Substitutions in an antibody Fv against a WH1 domain

The target was a WH1 domain-containing protein from jawed vertebrates, possibly only part of the full chain. The site spanned a face of beta strands, the adjoining loops and nearby helices, mixing exposed hydrophobic side chains with charged ones. All structures and binding effects described here came from computational prediction, and none from a laboratory experiment.

Target sequence: MSETSICQARATVMLYDDANKKWVPSGNGPQVFSRVHIYHNPSNNTFRVVGRKIQQDQQVVINCPIAKGLKYNQATASFHQWRDMRQVWGLNFGSKEDAMLFANGMHHALEVLEGTASVGTAGPRPVNNGPSAEELEQQRR

Starting Fv: VH: QVQLVQSGAEVKKPGASVKVSCKAFGYTFTDNGAHWVRQAPGQGLEWVGWINLFFDLTNYAQKFQGRVTMTRDTSISTAYMELSRLRSDDTAVYYCARGPDDYNAGDIWGQGTMVTVSS VL: DIQMTQSPSSVSASVGDRVTIACRASESIEKYLNWYQQRPGKAPQLLIYAASNLHSGVPSRFSGSGSGTDFTLTINSLQPEDFATYYCQQNLAIPYTFGGGTKLEIK

Here is the predicted structure of the unmutated complex.
């Protein structure tokens, strides 16, 4: 069975640039909204976040497996963040409704993963899920 | 009490620059984006660009790219639009607008700033 | 750029009439369409977002419909304060283009 989208939302996909202590857009070219999905693969019960820009070349700007135990941080009502092995991801949602729908989808995926054996999770997770509220406030300045 | 208050009218010569300010009252400034829209006398609305006030990220309509700069100062809840190398067809009322559910929908508008470009 | 075409460019109607204004996008914009009202000498005001949702405080005589490329603003039971120019705007893709406007004149 191919993957099934369990939710979608409109958001700008962000990456945390730790060297400069700031969030930057993922992908090349102008900052535009992306359509971001949570896909479920029912054959092995895995989930990933995939996002494509709505306009231009429809560049993929995120393709991030959801690992068991991922800490999903709702830093604000419209900006959510988490870390994988290599990067800190952020979603700046186009509306609070989209943010809530995506968070519900993420929590659903994480609940399903907690109920299953861990499948190929990469090494130890970082204890830090991204910049604190204070660090995010600093970039706002 | 939510409102946007813009700076006053400007008269400029061709080749000059203008910087219009837009001060927010009654809401958390960085929770929304700021759009800039202009309207030449007797004409329709034209989108100039927007700024994400939280991340200081901008997008401009291509016709203004290279001539417009949008900035903000979060300490005083103020957004700015600067347009350089002015020409007579830049004569317009310039509006700022806030977006409530999306960076691109204007739910609250400033009163407008008339910029007149003449020799 | 996505072009937005409004029709008619002007309309004359009486208080109590039903008025319909059309907006067409040059390509699908799904439901990412806003409607604004601009009274003479005033800033625009949001009426409708996401094609059909009334903005807070907008009278229920206003309604919006459509998706894809064809959209409609309807005013039921026209009131004297409704004479204004109406603009659609797509907000799917930058630049977030406006239609050319429809001037509504009260007879």
């Amino acid at each position: 069975m191919s993957e099934t989208s369990i939710c979608q939302a409109r958001a700008t996909v962000m990456l945390y640039d730790d060297a400069n202590k700031k969030w930057v857009p993922s992908g090349n070219g102008p900052q535009v909204f992306s359509r971001v999905h949570i896909y479920h693969n029912p054959s092995n019960n895995t989930f990933r976040v995939v996002g494509r820009k709505i306009q231009q070349d429809q560049q993929v700007v995120i393709n991030c497996p959801i690992a068991k135990g991922l800490k999903y941080n709702q830093a604000t009502a419209s900006f959510h963040q988490w870390r994988d092995m290599r990067q800190v991801w952020g979603l700046n949602f186009g509306s609070k409704e989209d943010a809530m729908l995506f968070a519900n989808g993420m929590h659903h995926a994480l609940e399903v993963l907690e109920g299953t054996a861990s499948v190929g999770t990469a090494g130890p997770r970082p204890v830090n899920n991204g910049p604190s509220a204070e660090e995010l406030e600093q970039q706002r300045r | 009490q939510v409102q946007l208050v813009q700076s006053g009218a400007e008269v400029k010569k061709p080749g000059a620059s203008v910087k219009v300010s837009c001060k927010a009252f009654g809401y958390t400034f960085t929770d929304n984006g700021a759009h800039w829209v202009r309207q030449a006398p007797g004409q329709g609305l034209e989108w100039v660009g927007w700024i994400n006030l939280f991340f200081d990220l901008t997008n401009y309509a291509q016709k203004f790219q290279g001539r417009v700069t949008m900035t903000r100062d979060t300490s005083i809840s103020t957004a700015y639009m600067e347009l350089s190398r002015l020409r007579s067809d830049d004569t317009a009322v310039y509006y700022c607008a806030r977006g409530p559910d999306d960076y691109n929908a204007g739910d609250i508008w400033g009163q407008g700033t008339m910029v007149t470009v003449s020799s | 750029d996505i072009q937005m075409t409004q029709s008619p460019s002007s309309v004359s109607a009486s208080v109590g009439d039903r008025v319909t204004i059309a907006c067409r996008a040059s390509e699908s914009i799904e439901k990412y369409l806003n409607w604004y009202q601009q009274r003479p000498g005033k800033a625009p005001q949001l009426l409708i977002y996401a094609a059909s949702n009334l903005h807070s405080g907008v009278p229920s005589r206003f309604s919006g419909s459509g998706s894809g490329t064809d959209f409609t603003l309807t005013i039921n039971s026209l009131q004297p304060e409704d004479f204004a120019t109406y603009y659609c705007q797509q907000n799917l893709a930058i630049p977030y283009t406006f239609g050319g406007g429809t001037k509504l004149e009260i007879k």

Antibody residues are marked HC for the heavy chain or LC for the light chain, and unmarked residues belong to the target. Numbering is sequential along each chain and follows no antibody scheme. A script chose the substitutions, and each candidate was built from and compared with the baseline, the best design up to that point.

The first candidate, HC N59H with LC N91W, gave a predicted loss in binding. HC N59 had hydrogen-bonded to the backbone of Q31, and the backbone of LC N91 to R10. Bulkier rings may have disturbed those bonds, but the new complex was too uncertain to show it.

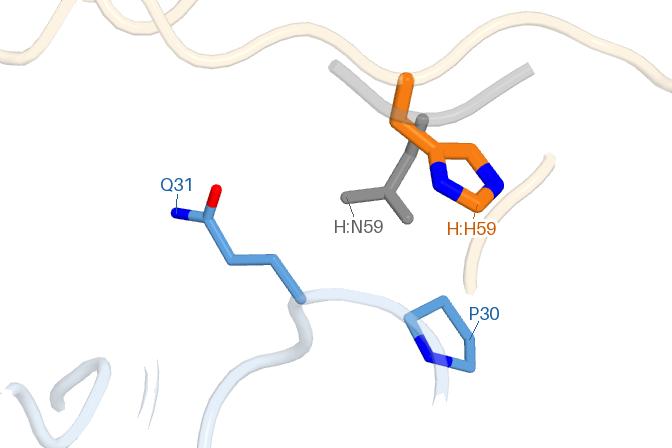
HC N59H is shown beside P30 and Q31, with the old side chain gray, the new one orange and target residues blue. Throughout, dashed lines are the polar contacts of just the one model drawn; the text counts only contacts that most of the models share.

HC F55L with HC L57D, both in CDR-H2, brought a large predicted loss. HC F55 had nestled among M14, W23, F79, N92, L136 and Q139, while HC L57 lay against M14, P25 and Q31. No reliable pose emerged, but removing an aromatic ring and adding a carboxylate probably suited this largely hydrophobic patch poorly.

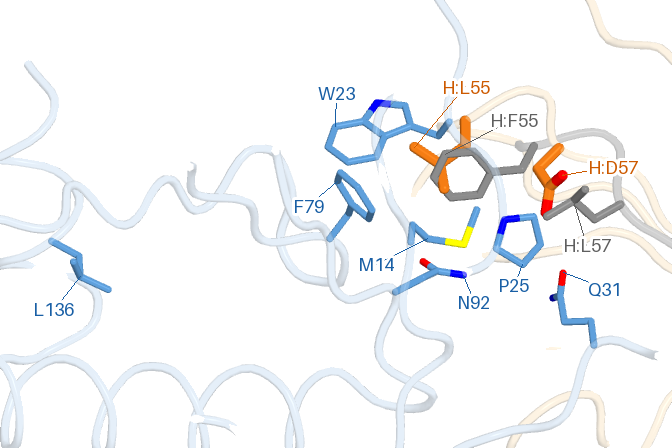
HC F55L and HC L57D appear with M14, W23, P25, Q31, F79, N92 and L136.

Pairing HC L57M with HC D101L also produced a large predicted loss. Methionine kept the position near M14 hydrophobic but was more flexible than leucine. HC D101, in CDR-H3, had bonded to S95 backbone to backbone, which leucine could in principle still do. With the Fv's placement uncertain, the contacts did not explain so large an effect.

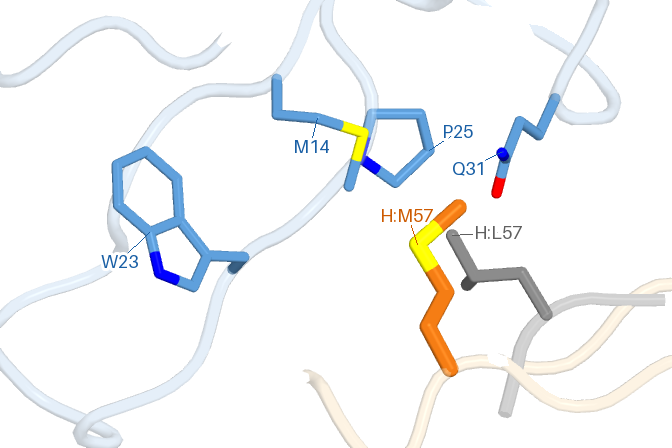
HC L57M is drawn with M14, W23, P25 and Q31.

HC L53I with LC Y32W led to a predicted loss. HC L53 had only grazed R140, whereas LC Y32, in CDR-L1, had rested against R10. An indole can stack well on arginine, so its bulk or the new branching in CDR-H2 may have been the difficulty, though the model was too unsettled to tell.

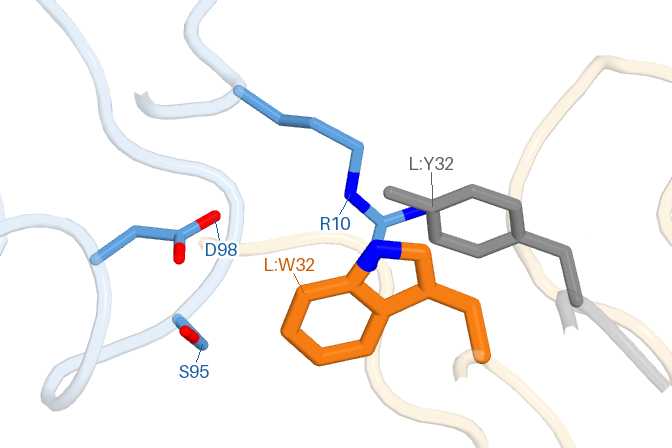
LC Y32W is seen near R10, S95 and D98.

The next candidate carried LC E30D and LC L92V, and its predicted loss was large. LC E30 had formed a salt bridge with R35, and LC L92, in CDR-L3, had leaned on I54. Each substitution preserved the chemistry but shortened the side chain, suggesting that reach mattered, although there was no dependable pose to check.

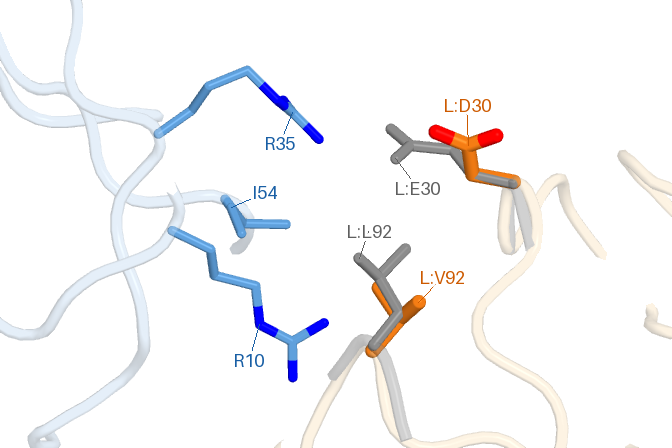
LC L92V and LC E30D are overlaid on the baseline pose with R10, R35 and I54.

With HC N52D and HC D101T, the result was a predicted loss. HC N52 had lightly brushed Q31 and N92, and HC D101 had supplied the backbone bond to S95. The pair moved a negative charge from CDR-H3 to CDR-H2, but the new contacts were unresolved and the cause stayed open.

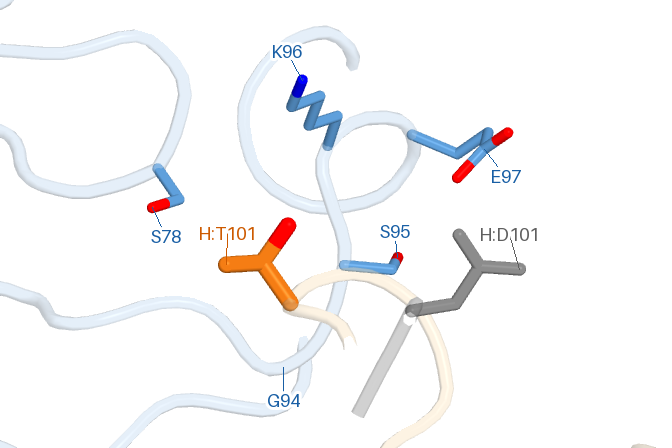
HC D101T is superposed on the baseline pose near S78, G94, S95, K96 and E97.

LC L92Q and LC I94E together caused a large predicted loss. LC L92 had covered I54, while LC I94 had touched V32 and bonded through its backbone to Q55. The binding geometry became uncertain, plausibly because polar side chains are costly to bury against aliphatic ones.

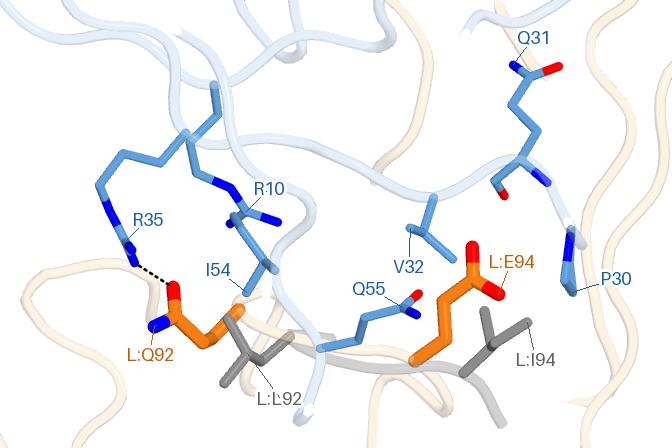
LC L92Q and LC I94E are shown among R10, P30, Q31, V32, R35, I54 and Q55.

For HC F55M with HC L57N, the predicted loss was again large. Methionine lacked the flat ring that had met W23 and F79, and asparagine put an amide where leucine had met M14 and P25. Poorer hydrophobic packing was a reasonable inference, though the Fv could not be placed reliably.

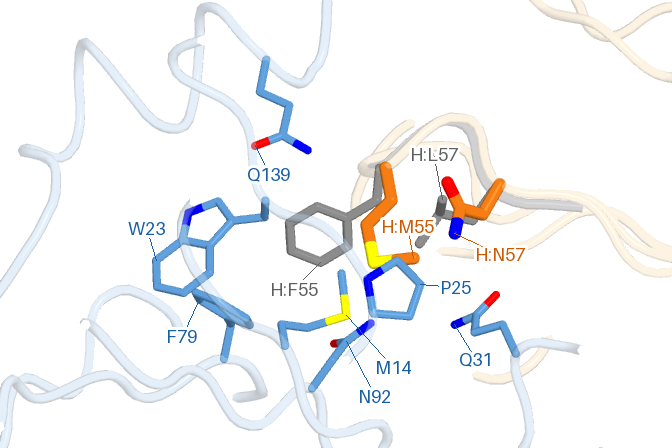
HC F55M and HC L57N are laid onto the baseline pose with M14, W23, P25, Q31, F79, N92 and Q139.

Combining HC N104D with LC L92I yielded a predicted loss. HC N104 had only skimmed F33, and LC L92 had sat against I54. Either a charge near that aromatic ring or altered branching beside I54 could have been responsible, and no trustworthy pose distinguished them.

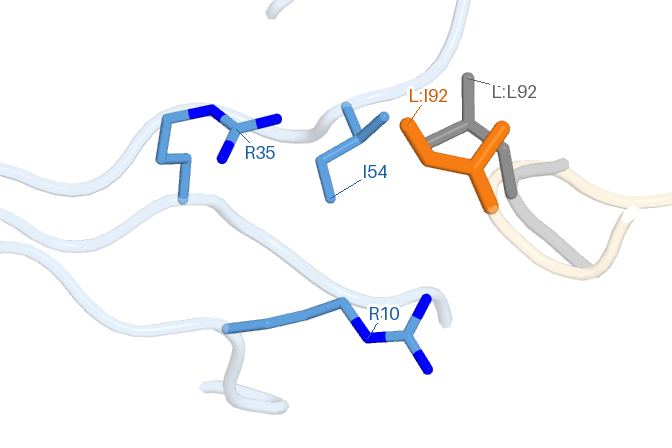
LC L92I appears alongside R10, R35 and I54.

HC F54V with LC Y32W came out as a predicted loss. HC F54 had lain against L136 and R140, a surface that valine would probably cover less well. The new arrangement was uncertain, however, and LC Y32W had already figured in one loss, so neither substitution could be singled out.

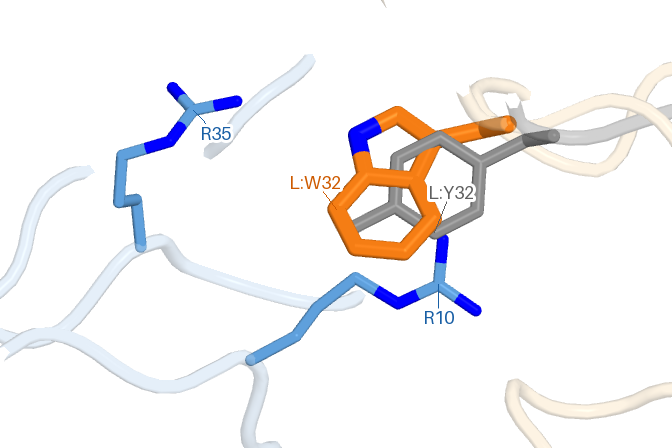
LC Y32W is drawn next to R10 and R35.

LC I94T with LC Y96F, both in CDR-L3, produced a predicted gain. LC T94 gave up the isoleucine's packing on V32 and the backbone bond to Q55, making only light contact with Q31 and V32. Meanwhile LC F96 settled against F33, which the tyrosine had scarcely reached. Removing the hydroxyl may have let the rings pack more closely, although the two changes were not tested separately. Both were carried forward into the new baseline.

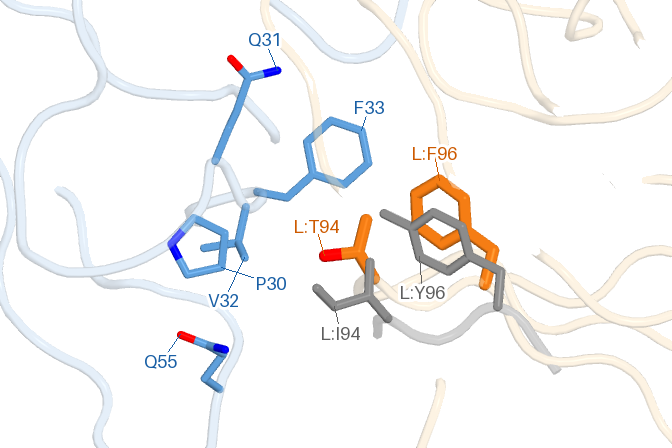
LC I94T and LC Y96F are shown with P30, Q31, V32, F33 and Q55.

On that background, HC F55L with HC T58V gave a predicted loss. The baseline's HC F55 had contacted W23, F79, N92, L136 and Q139, whereas leucine met M14, W23 and F79. HC V58 lost the threonine's faint contact with Q31, the pose shifted, and HC N59 no longer bonded to the Q31 backbone. The phenyl ring seemed to span the strands and the helix bearing L136 in a way leucine could not.

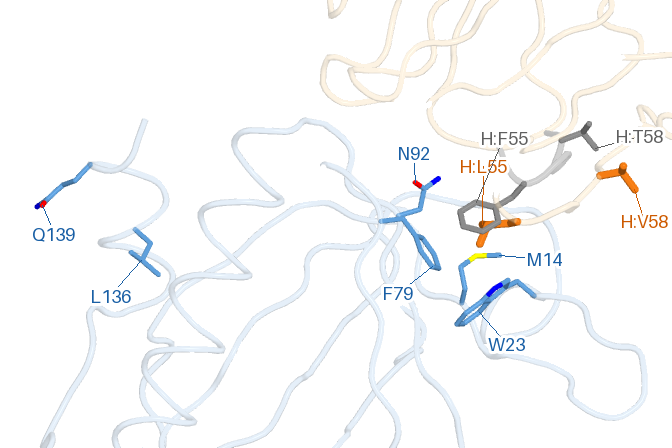
HC F55L and HC T58V appear with M14, W23, F79, N92, L136 and Q139.

HC N59S with HC Y103L left predicted binding essentially unchanged, and neither was kept. HC S59 stayed close to Q31 but lost the hydrogen bond to its backbone, and HC L103 lacked even the tyrosine's glancing contact with G94. Unless the changes offset each other, neither interaction was essential to this baseline.

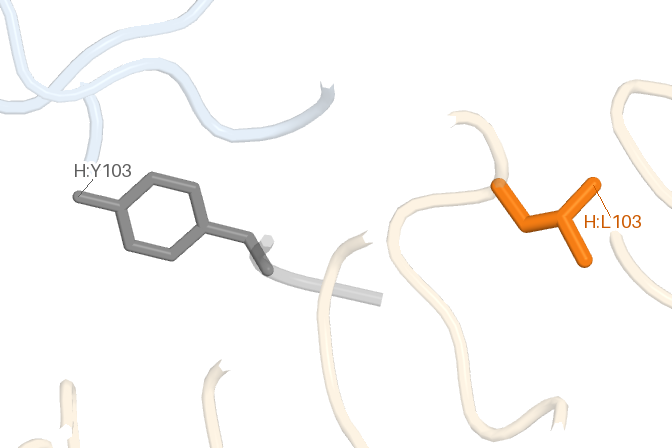
HC Y103L is shown with the old binder laid onto the new pose and no target residue near enough to draw.

The candidate bearing HC F55V and HC D101S suffered a large predicted loss. In this baseline HC D101 had only brushed G94 and S95, while HC F55 had been packed against W23, F79 and their neighbours. The small valine was therefore the likelier cause, though the model offered no firm pose to confirm it.

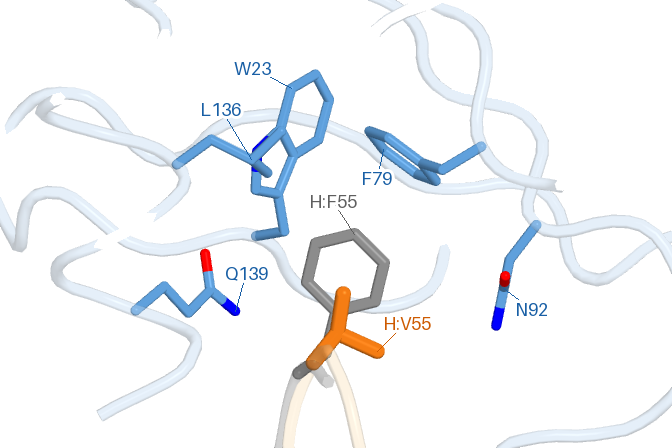
HC F55V is overlaid on the baseline pose among W23, F79, N92, L136 and Q139.

HC F54D with LC A93W likewise ended in a large predicted loss. Aspartate might have paired with R140, but it could not replace the ring's nonpolar contact with L136. LC A93 had just reached I54, and tryptophan may have crowded that spot. Both ideas remained conjecture because the complex was poorly defined.

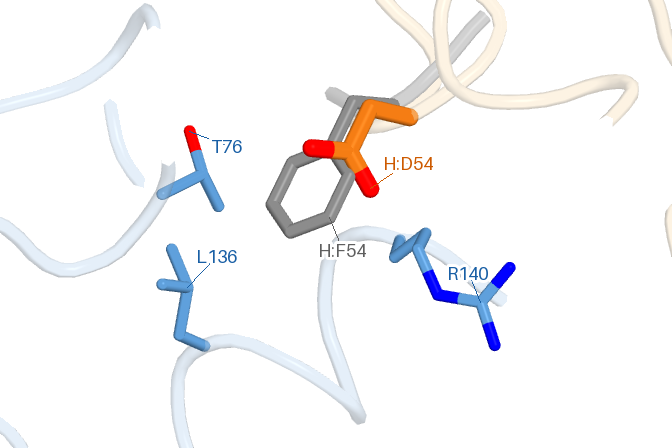
HC F54D is superposed on the baseline pose beside T76, L136 and R140.

HC G33D with HC Y103S delivered a large predicted gain, and both were kept. In CDR-H1, HC G33 had made no consistent contact, and the aspartate only grazed Q31. HC S103 lightly touched R10, G94 and S95, where tyrosine had brushed G94 alone. These slight contacts hardly explained the result, but others appeared in CDR-H2: HC N52 hydrogen-bonded to Q31, HC T58 formed a backbone-to-backbone bond with Q31, and HC N59 packed against P30. The pair may have let the heavy chain seat more closely on that target loop, though neither substitution could be credited alone.

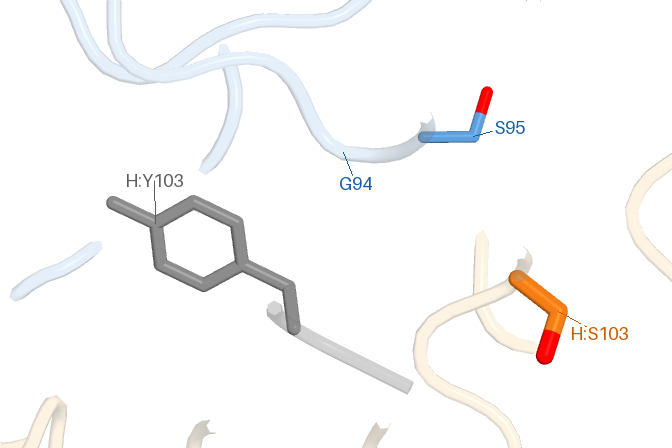
HC Y103S is shown near G94 and S95, with the old binder laid onto the new pose.

The best design overall thus carried HC G33D, HC Y103S, LC I94T and LC Y96F, with a confidently modelled interface and a large predicted gain over the start.

Final Fv: VH: QVQLVQSGAEVKKPGASVKVSCKAFGYTFTDNDAHWVRQAPGQGLEWVGWINLFFDLTNYAQKFQGRVTMTRDTSISTAYMELSRLRSDDTAVYYCARGPDDSNAGDIWGQGTMVTVSS VL: DIQMTQSPSSVSASVGDRVTIACRASESIEKYLNWYQQRPGKAPQLLIYAASNLHSGVPSRFSGSGSGTDFTLTINSLQPEDFATYYCQQNLATPFTFGGGTKLEIK

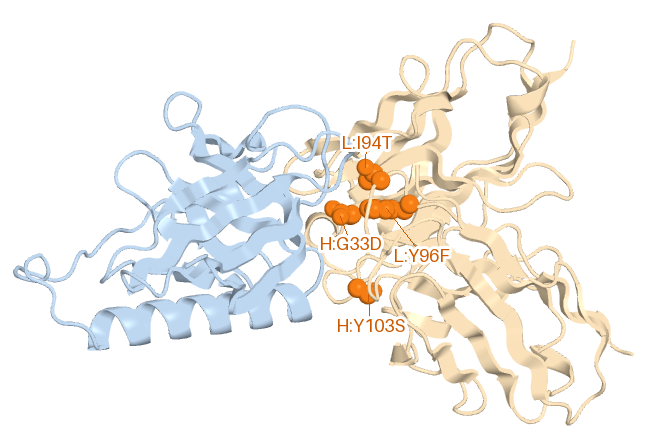
The whole final complex is shown with the target pale blue, the binder pale orange and the side chains that differ from the start as orange spheres.

For this target, the predictions favored a hydrophobic core in CDR-H2: phenylalanine at HC 55 against M14, W23, F79 and the L136 helix, another at HC 54 against L136 and R140, and leucine at HC 57 over M14 and P25. Next to it, HC W50, HC N52, HC T58 and HC N59 hydrogen-bonded to Q31, while LC F96 and LC L92 offered nonpolar surfaces to F33 and I54. Complementary charges completed the final model, with HC D31 paired to R140, LC E30 to R35 and LC K31 to E97. LC Y32 rested on R10 and bonded to D98.

The predictions also favored aspartate at HC 33 together with a small serine at HC 103, and threonine at LC 94 together with phenylalanine at LC 96. They disfavored candidates that removed either CDR-H2 phenyl ring, replaced the leucine at HC 57 or LC 92 even conservatively, shortened LC E30, or introduced tryptophan at LC 32, LC 91 or LC 93. Because substitutions always came in pairs, these preferences were best supported where several candidates agreed, as at HC 55, HC 57 and LC 92.